Substitutions in a nanobody designed against acylphosphatase

The target is acylphosphatase from Bacteroidota.

Target sequence: MTKHYNITVKGIVQGVWYRKNTQDKARELEIKGFVKNLPNGDVYLEAEGNEQQLKLLLDWCAIGPEHARVEHVSFEEADLKSFRHFEIER

Starting nanobody, numbered sequentially rather than by an antibody scheme: EVQLVESGGGLVQAGGSLRLSCAASGFTFSNYDMYWYRQAPGKQRVVVASISSSGGTYYSNSVKGRFTISRDNAKNTVYLQMNSLKPEDTAVYYCARLDYGGGSINGHWGQGTQVTVSS

The predicted pose of the binder on its target:
Amino acid sequence: MTKHYNITVKGIVQGVWYRKNTQDKARELEIKGFVKNLPNGDVYLEAEGNEQQLKLLLDWCAIGPEHARVEHVSFEEADLKSFRHFEIER
Amino acid sequence: EVQLVESGGGLVQAGGSLRLSCAASGFTFSNYDMYWYRQAPGKQRVVVASISSSGGTYYSNSVKGRFTISRDNAKNTVYLQMNSLKPEDTAVYYCARLDYGGGSINGHWGQGTQVTVSS
Repeated sequence: MTKHYNITVKGIVQGVWYRKNTQDKARELEIKGFVKNLPNGDVYLEAEGNEQQLKLLLDWCAIGPEHARVEHVSFEEADLKSFRHFEIER
Repeated sequence: EVQLVESGGGLVQAGGSLRLSCAASGFTFSNYDMYWYRQAPGKQRVVVASISSSGGTYYSNSVKGRFTISRDNAKNTVYLQMNSLKPEDTAVYYCARLDYGGGSINGHWGQGTQVTVSS
């Protein structure tokens, strides 16, 4: 039932409030995990929820906040880490 | 070829109702989750509601309790019943099929139908 996705977002996605908006959306969807900026300019997140919740988060990631330009979203399923909250990491 | 055709949009006063339809063709409709999105002028396209192949539903917080998504697999059609409409619901409404195979997101979108809610 609960699944874990590793998600990578490529594009103009840093410096545009992407992480904060991702946290807000994840919390709305009742998804646990984290989001962080990667040194290469990508945004990376790990998310745990049911498949419908995760699909809705993926769809949001492909759009992003108002000033983002998302070029690509990729994901893979991985083992559960059992996150308790959705947090921004450094 | 996957085709999605929305209809039922129009001009309605606040408090009114509209029912949108999305006719689907080119794929086995009953096997796919279906989505309604909307895009207000100058804003990003956002999810409104979805219905899974098994009938499970999701609604965004902004429409929960006012909108109802449904599907008729015999007619290859997904519907959005919109009640208690507000000016904030003014947008182009899109029907979508989203595919998640291969570790990425691929969308099939209709051309959209305009909904305008006057105060």

Every structure and outcome here is a computed prediction, with no measurement of binding behind it.

1. What happens when Ile105 to Ala is made in CDR3 of the starting nanobody, our template? Prediction: The modelled interface deteriorates sharply. In the template, Ile105 rests against the target's Leu58, on a helix, and Val73, on a strand. Alanine offers only a methyl group, probably too little to cover this hydrophobic patch, and the mutant has no reliable placement on the target.

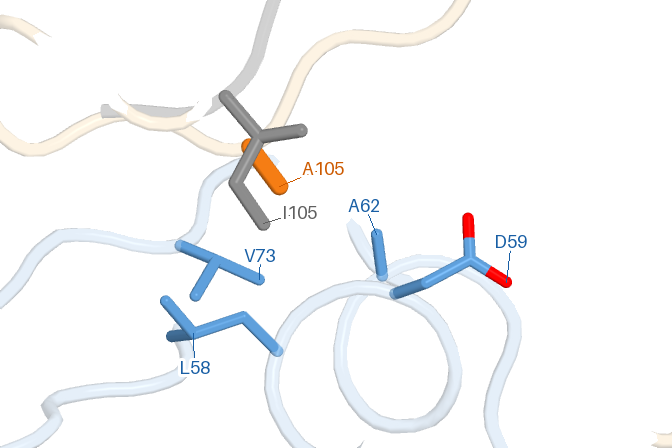
Ile105 to Ala, with the old side chain in gray, the new one in orange, and target residues Leu58, Asp59, Ala62 and Val73 in blue. Here and below, any dashes link polar atoms that lie close in one sampled model; only those that persist from model to model count as bonds in the text.

2. How does the nanobody fare with Thr57 to His in CDR2 and Gly103 to Leu in CDR3? Prediction: This mutant ranks far lower than the template. Thr57 only grazes target Gln52, while Gly103 makes a backbone-to-backbone hydrogen bond with target Phe75. Glycine allows close approaches and backbone shapes that leucine may not. However, the new contacts are uncertain, and neither substitution can be blamed alone.

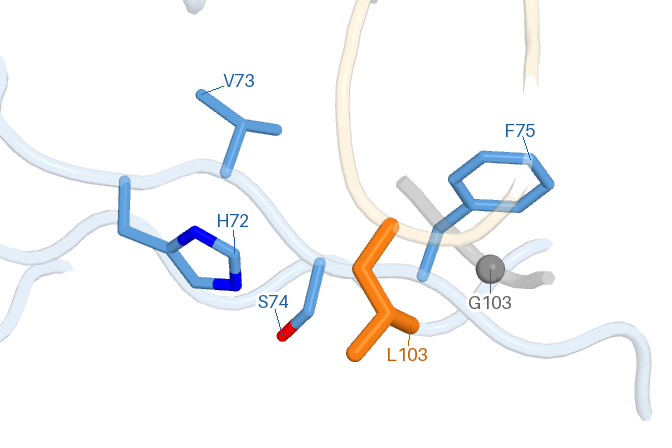
Gly103 to Leu beside target residues His72, Val73, Ser74 and Phe75.

3. What does Tyr100 to Arg do in CDR3? Prediction: It is expected to weaken binding. Tyr100 lies against the target's Lys55, Leu58, Asp59 and Phe75, and hydrogen bonds to Asp59. Arginine could in principle pair with that aspartate, but no dependable complex emerges. A flexible, charged chain seems a poor substitute for the broad face of an aromatic ring.

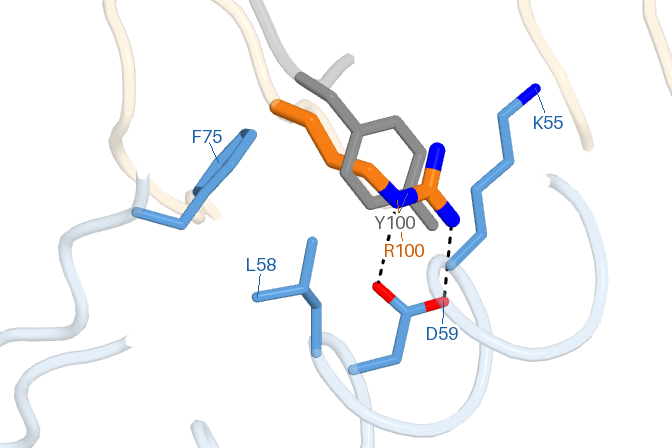
Tyr100 to Arg among target residues Lys55, Leu58, Asp59 and Phe75.

4. What about Asp33 to Tyr in CDR1, together with Gly56 to Asp in CDR2? Prediction: The pair is strongly deleterious in the model. Asp33 forms a salt bridge with target Lys55, which neutral tyrosine cannot reproduce. Gly56 brushes target Gln52, and aspartate adds both bulk and charge there. Losing the salt bridge is a plausible cause, though the substitutions come together and the mutant's position on the target is unresolved.

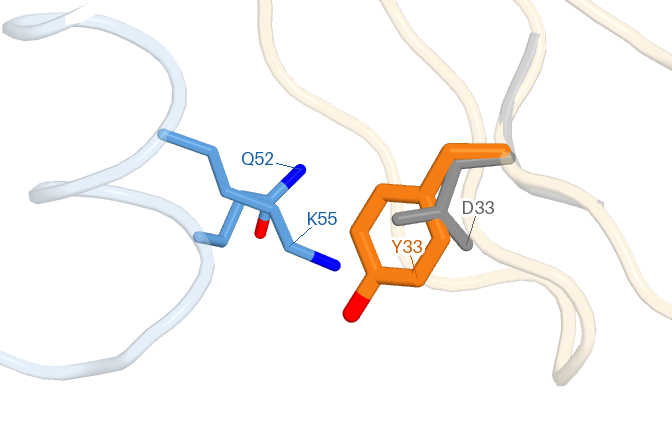
Asp33 to Tyr, overlaid on the template's pose, with target Gln52 and Lys55.

5. How do Tyr58 to Phe in CDR2 and Ser104 to Arg in CDR3 compare with the template? Prediction: The mutant ranks lower. Tyr58 leans on the target's helical Leu29 and Leu56, and Ser104 skims target His72, Val73 and Phe75. Phenylalanine keeps the ring but drops the hydroxyl, while arginine brings a long, charged chain to the target's strand. Without a trustworthy structure for the complex, either could be responsible.

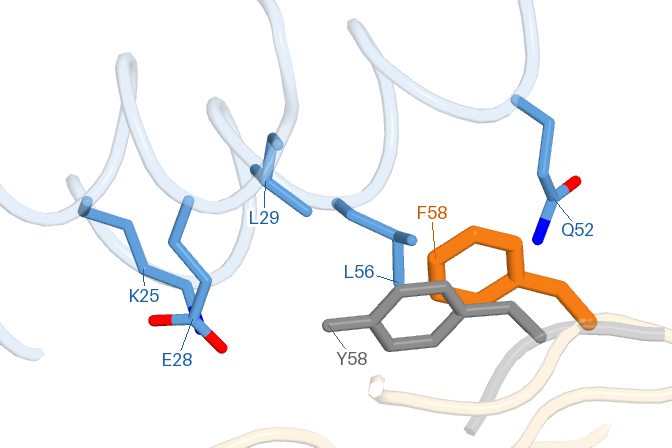
Tyr58 to Phe near target residues Glu28, Leu29 and Leu56.

6. What is the effect of Tyr58 to Glu on its own? Prediction: The modelled interface deteriorates. The ring that covers target Leu29 and Leu56 gives way to a carboxylate, and the nanobody no longer settles into a clear position. Burying a charge against leucines is costly, and the target's nearby Glu28 may repel it as well.

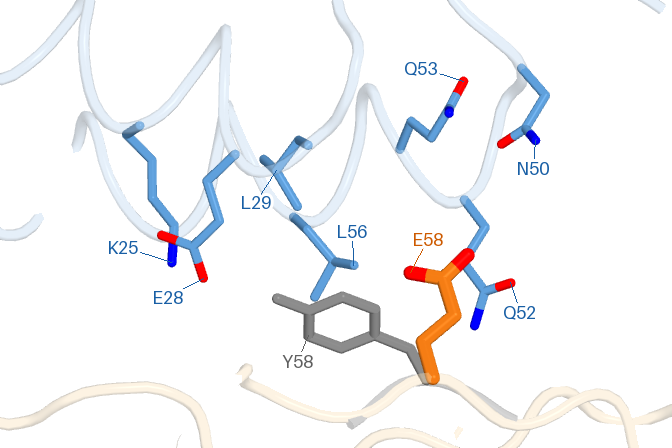
Tyr58 to Glu, placed on the template's pose, with target residues including Glu28, Leu29 and Leu56.

7. And if Tyr58 to Glu is combined with Ser104 to Glu? Prediction: Binding is predicted to weaken greatly relative to the template. Besides losing the ring against target Leu29 and Leu56, the nanobody now has a charge where serine lightly meets the target's strand. The new contacts cannot be established, but the drop exceeds that from Tyr58 to Glu alone, suggesting that Glu104 adds a cost in this setting.

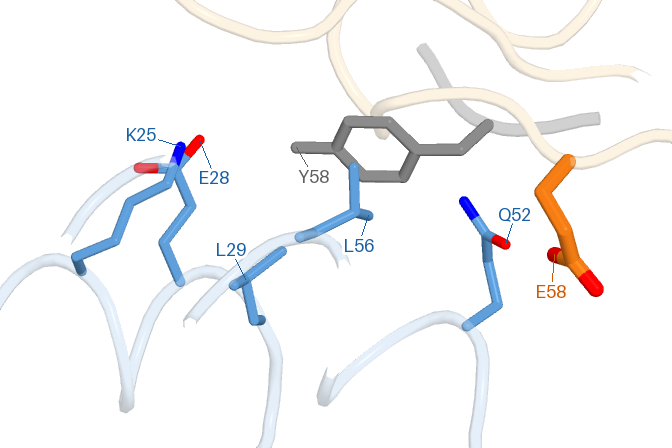
Tyr58 to Glu in the double mutant, near target Lys25, Glu28, Leu29 and Leu56.

8. What comes of Tyr100 to Lys with Ser104 to Gln, both in CDR3? Prediction: Together they rank below the template. Lysine removes the ring that sits against target Leu58 and Phe75, along with tyrosine's hydrogen bond to Asp59. Glutamine lengthens the side chain near target His72 without adding charge. The lost ring is a likely burden, although the mutant's arrangement is too uncertain to show it.

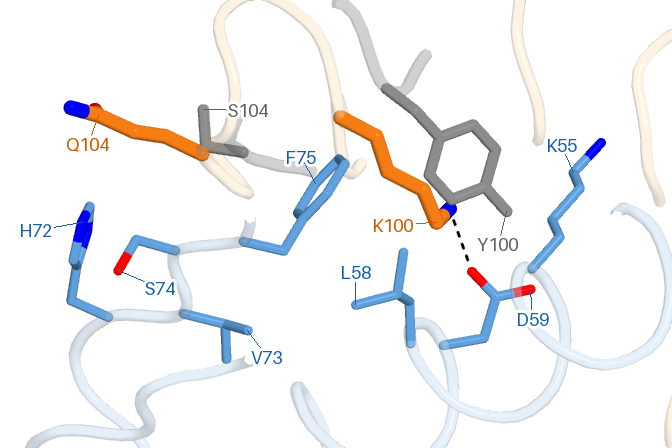
Tyr100 to Lys and Ser104 to Gln, with target residues including Leu58, Asp59, His72 and Phe75.

9. What if two glycines change, Gly56 to Thr in CDR2 and Gly103 to Asn in CDR3? Prediction: The combination is predicted to be deleterious. Gly56 scarcely reaches target Gln52, whereas the backbone of Gly103 bonds to that of target Phe75. Adding side chains could crowd either spot or restrict the shapes of the loops. No convincing complex is obtained, and the two effects cannot be separated.

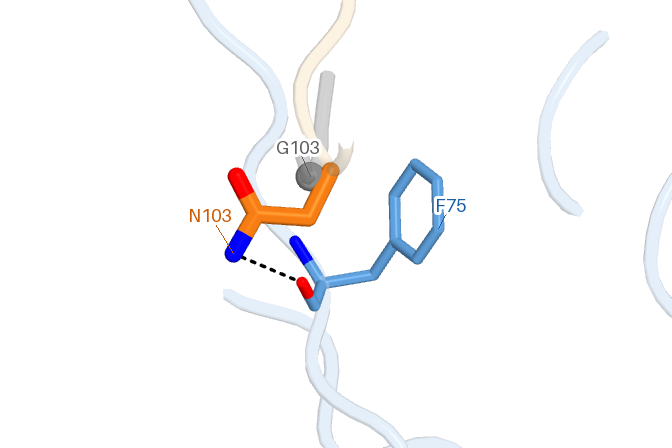
Gly103 to Asn next to target Phe75.

10. Where do Tyr58 to Asp and Ser104 to Asp leave the design? Prediction: It ranks far below the template. Aspartate has no ring to lay on target Leu29 and Leu56, and at position 104 it puts a charge near the target's hydrophobic Val73 and Phe75. The binding geometry is undefined, but the result echoes the glutamate pair and suggests that shorter acids do not relieve the mismatch.

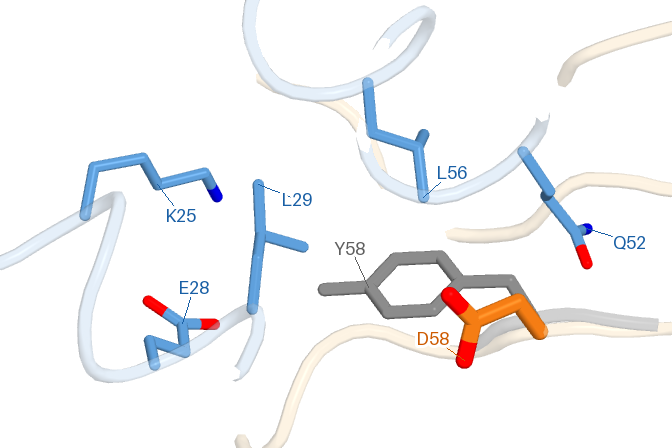
Tyr58 to Asp, superimposed on the template's pose, near target Glu28, Leu29 and Leu56.

11. How does Tyr100 to Lys behave by itself? Prediction: The modelled interface deteriorates severely. Like arginine, lysine probably cannot replace the ring's fit against target Lys55, Leu58 and Phe75, even with Asp59 available as a charge partner. The loss is larger than when Ser104 to Gln accompanies it. Neither mutant can be placed reliably, so the contacts do not explain that difference.

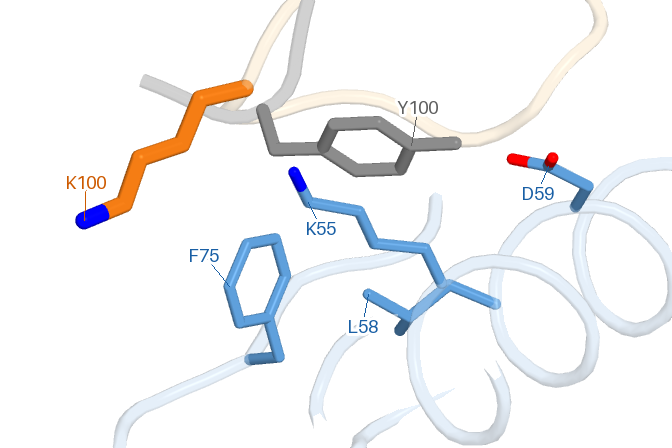
Tyr100 to Lys, overlaid on the template's pose, among target Lys55, Leu58, Asp59 and Phe75.

12. What follows from the neighboring CDR2 substitutions Thr57 to Asn and Tyr58 to Val? Prediction: They are expected to weaken binding. Thr57 has only a glancing contact with target Gln52, while Tyr58 covers target Leu29 and Leu56. Valine is hydrophobic but may be too short to span those leucines. The mutant's contacts remain unclear, and asparagine may share the responsibility.

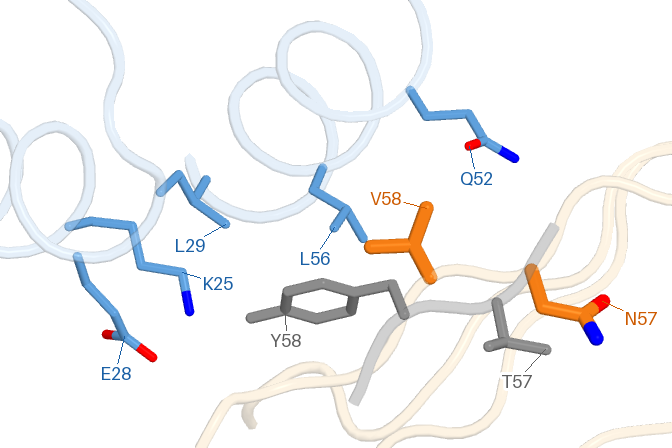
Tyr58 to Val and Thr57 to Asn, with target residues including Leu29, Gln52 and Leu56.

13. Does Gly56 to His change anything in CDR2? Prediction: Yes, the mutant ranks lower. Glycine makes little contact here, just touching target Gln52, yet with histidine the nanobody has no well-defined position. The ring may not fit, or the loop may need glycine's backbone freedom. The template's contacts alone do not account for the loss.

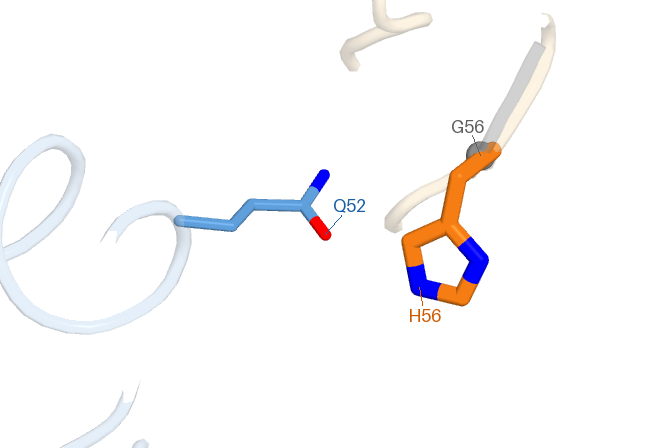
Gly56 to His, set onto the template's pose, beside target Gln52.

14. What happens with Phe29 to Val in CDR1 and Asn106 to Ser in CDR3? Prediction: The pair is beneficial in the model, and this mutant becomes the template. Neither position keeps a consistent contact with the target, before or after, so the contacts offer no explanation. Both side chains shrink, which might alter how the loops sit, but neither substitution can be credited alone.

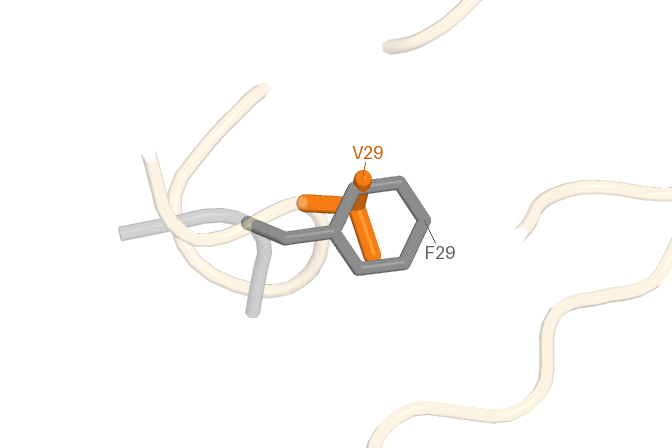
Phe29 to Val, with no target residue close enough to be drawn.

15. How does this template respond to Leu98 to Trp in CDR3? Prediction: The modelled interface improves, and Trp98 is carried forward. Leucine rests on target Asp59, and the larger indole extends along the same helix to Ala62. Elsewhere in the loop, Ser104 gains a hydrogen bond to target His72, while Ile105 gains contact with target Ala62 and a backbone-to-backbone hydrogen bond with Val73. Tryptophan appears to fill space over the helix and help seat CDR3 against the strand.

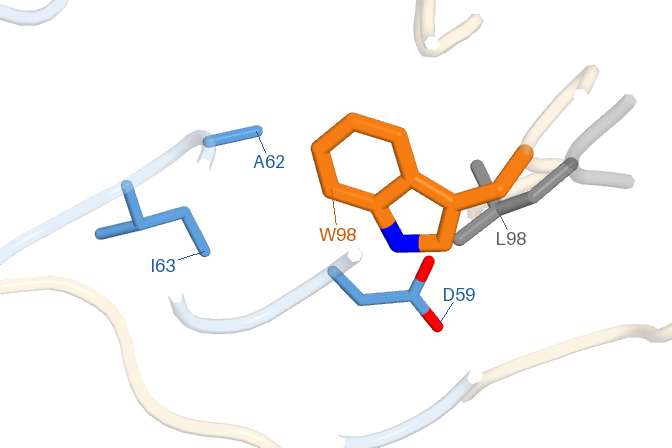
Leu98 to Trp with target residues Asp59, Ala62 and Ile63.

16. What does Ile105 to Val do in the same loop? Prediction: It is predicted to strengthen binding, so Val105 joins the template. Valine gives up isoleucine's contacts with target Asp59 and Ala62 and picks up Phe75. It still nestles against Leu58 and Val73, and keeps the backbone hydrogen bond to Val73. One carbon smaller, it seems to fit closer to the strand while retaining the branched hydrophobic surface that alanine lacks.

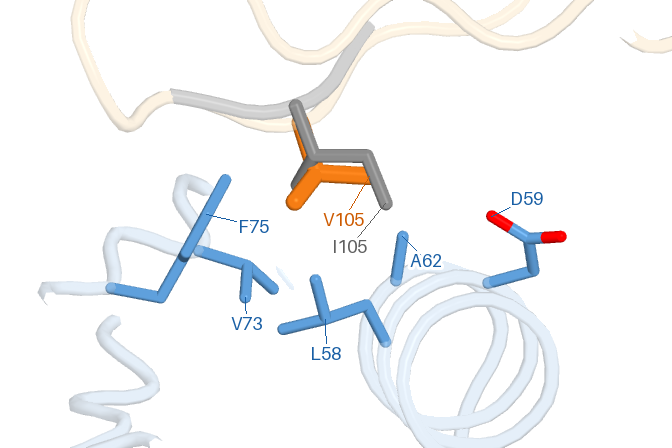
Ile105 to Val among target Leu58, Asp59, Ala62, Val73 and Phe75.

17. What if Thr57 to His in CDR2 is paired with Val105 to Ile in CDR3? Prediction: The mutant ranks lower, and the template stays as it is. In this template Thr57 makes a backbone hydrogen bond with target Gln52, which His57 only grazes. Isoleucine regains target Asp59 and Ala62 but loses Phe75. That agrees with the preference for valine just seen, although the lost CDR2 hydrogen bond may also contribute.

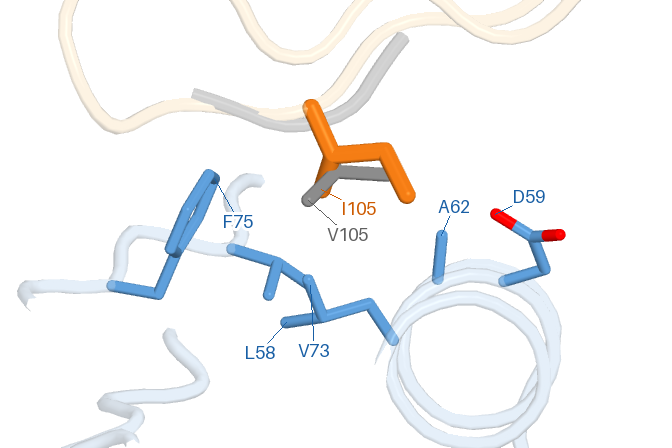
Val105 to Ile with target Leu58, Asp59, Ala62, Val73 and Phe75.

18. How do Val29 to Phe in CDR1 and Ser52 to Thr in CDR2 fare together? Prediction: The mutant ranks higher and becomes the template. Position 29 returns to its starting residue, still without a stable target contact. Threonine, with its extra methyl group, rests against target Gln52, where serine has no lasting contact. The nanobody's Tyr58 also gains a hydrogen bond to target Glu28, while its Tyr35 stops packing against target Asp59. A snugger CDR2 is a reasonable inference, but neither substitution is tested alone.

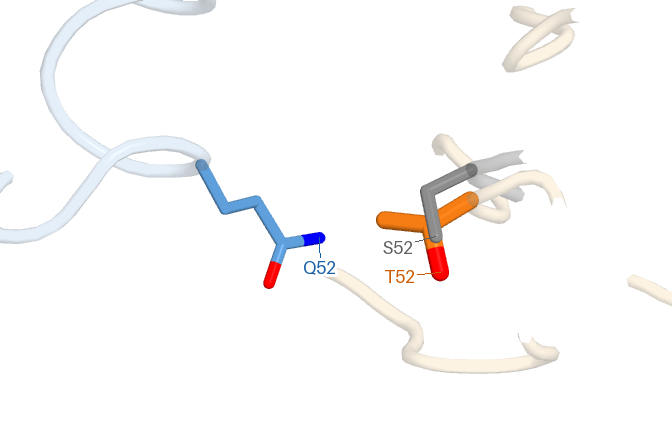
Ser52 to Thr beside target Gln52.

19. What is the effect of Val105 to Tyr in CDR3? Prediction: It is predicted to be strongly deleterious, and the template keeps valine. Val105 fits among target Leu58, Val73 and Phe75, with its backbone bonded to Val73. Tyrosine is probably too large for this space and may push the loop off the strand, though no credible arrangement of the complex is available to confirm it.

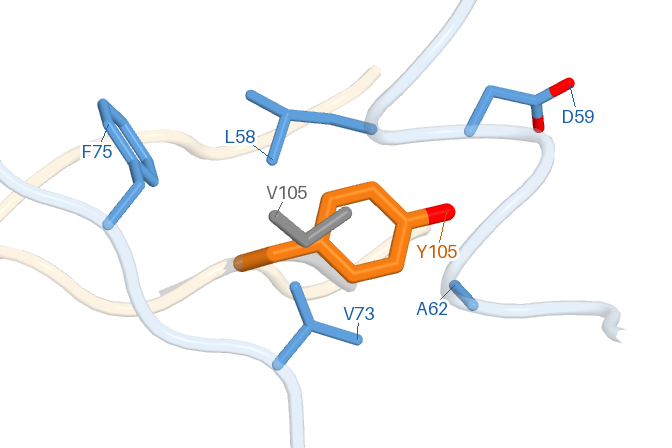
Val105 to Tyr among target Leu58, Asp59, Ala62, Val73 and Phe75.

The best design overall is mutant 18, which ranks far higher than the starting nanobody and has a confidently predicted interface. It differs from the start by Ser52 to Thr, Leu98 to Trp, Ile105 to Val and Asn106 to Ser.

Final sequence: EVQLVESGGGLVQAGGSLRLSCAASGFTFSNYDMYWYRQAPGKQRVVVASITSSGGTYYSNSVKGRFTISRDNAKNTVYLQMNSLKPEDTAVYYCARWDYGGGSVSGHWGQGTQVTVSS

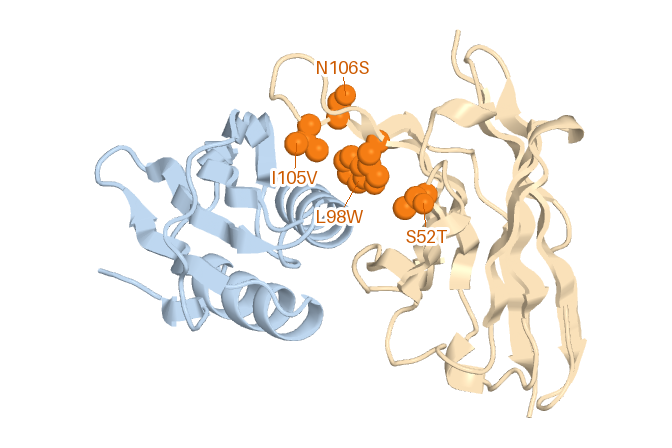
The whole final complex, with the target in pale blue, the nanobody in pale orange and the side chains that differ from the start as orange spheres.

The predictions favor a CDR3 that covers the hydrophobic surface where the target's helix meets its strand. Position 98 suits tryptophan, which in the final design lies across target Asp59, Ala62 and Ile63. Position 100 suits tyrosine, with its ring against target Lys55, Leu58 and Phe75 and a hydrogen bond to Asp59. Position 105 calls for a modest, branched hydrophobic side chain, with valine ahead of isoleucine. The backbones of Gly103 and Val105 pair with the target's strand, and small, neutral Ser104 hydrogen bonds to target His72.

Around that core, the favored design keeps Asp33 opposite target Lys55, Thr52 against target Gln52, and Tyr58 over target Leu29 and Leu56 with a hydrogen bond to Glu28. Other nanobody residues contribute but are never varied: Tyr35 meets target Leu56 and Asp59, framework Tyr37 and Trp109 cover target Ile63, and Gln44 reaches the target's loop at Gly64 and Pro65.

The predictions argue against trading Tyr58 for an acid or Tyr100 for a base, and against making position 105 as small as alanine or as large as tyrosine. They also disfavor histidine in place of Gly56. Replacing Gly103, removing Asp33 and putting an acid at position 104 all look risky, although that evidence comes only from double mutants.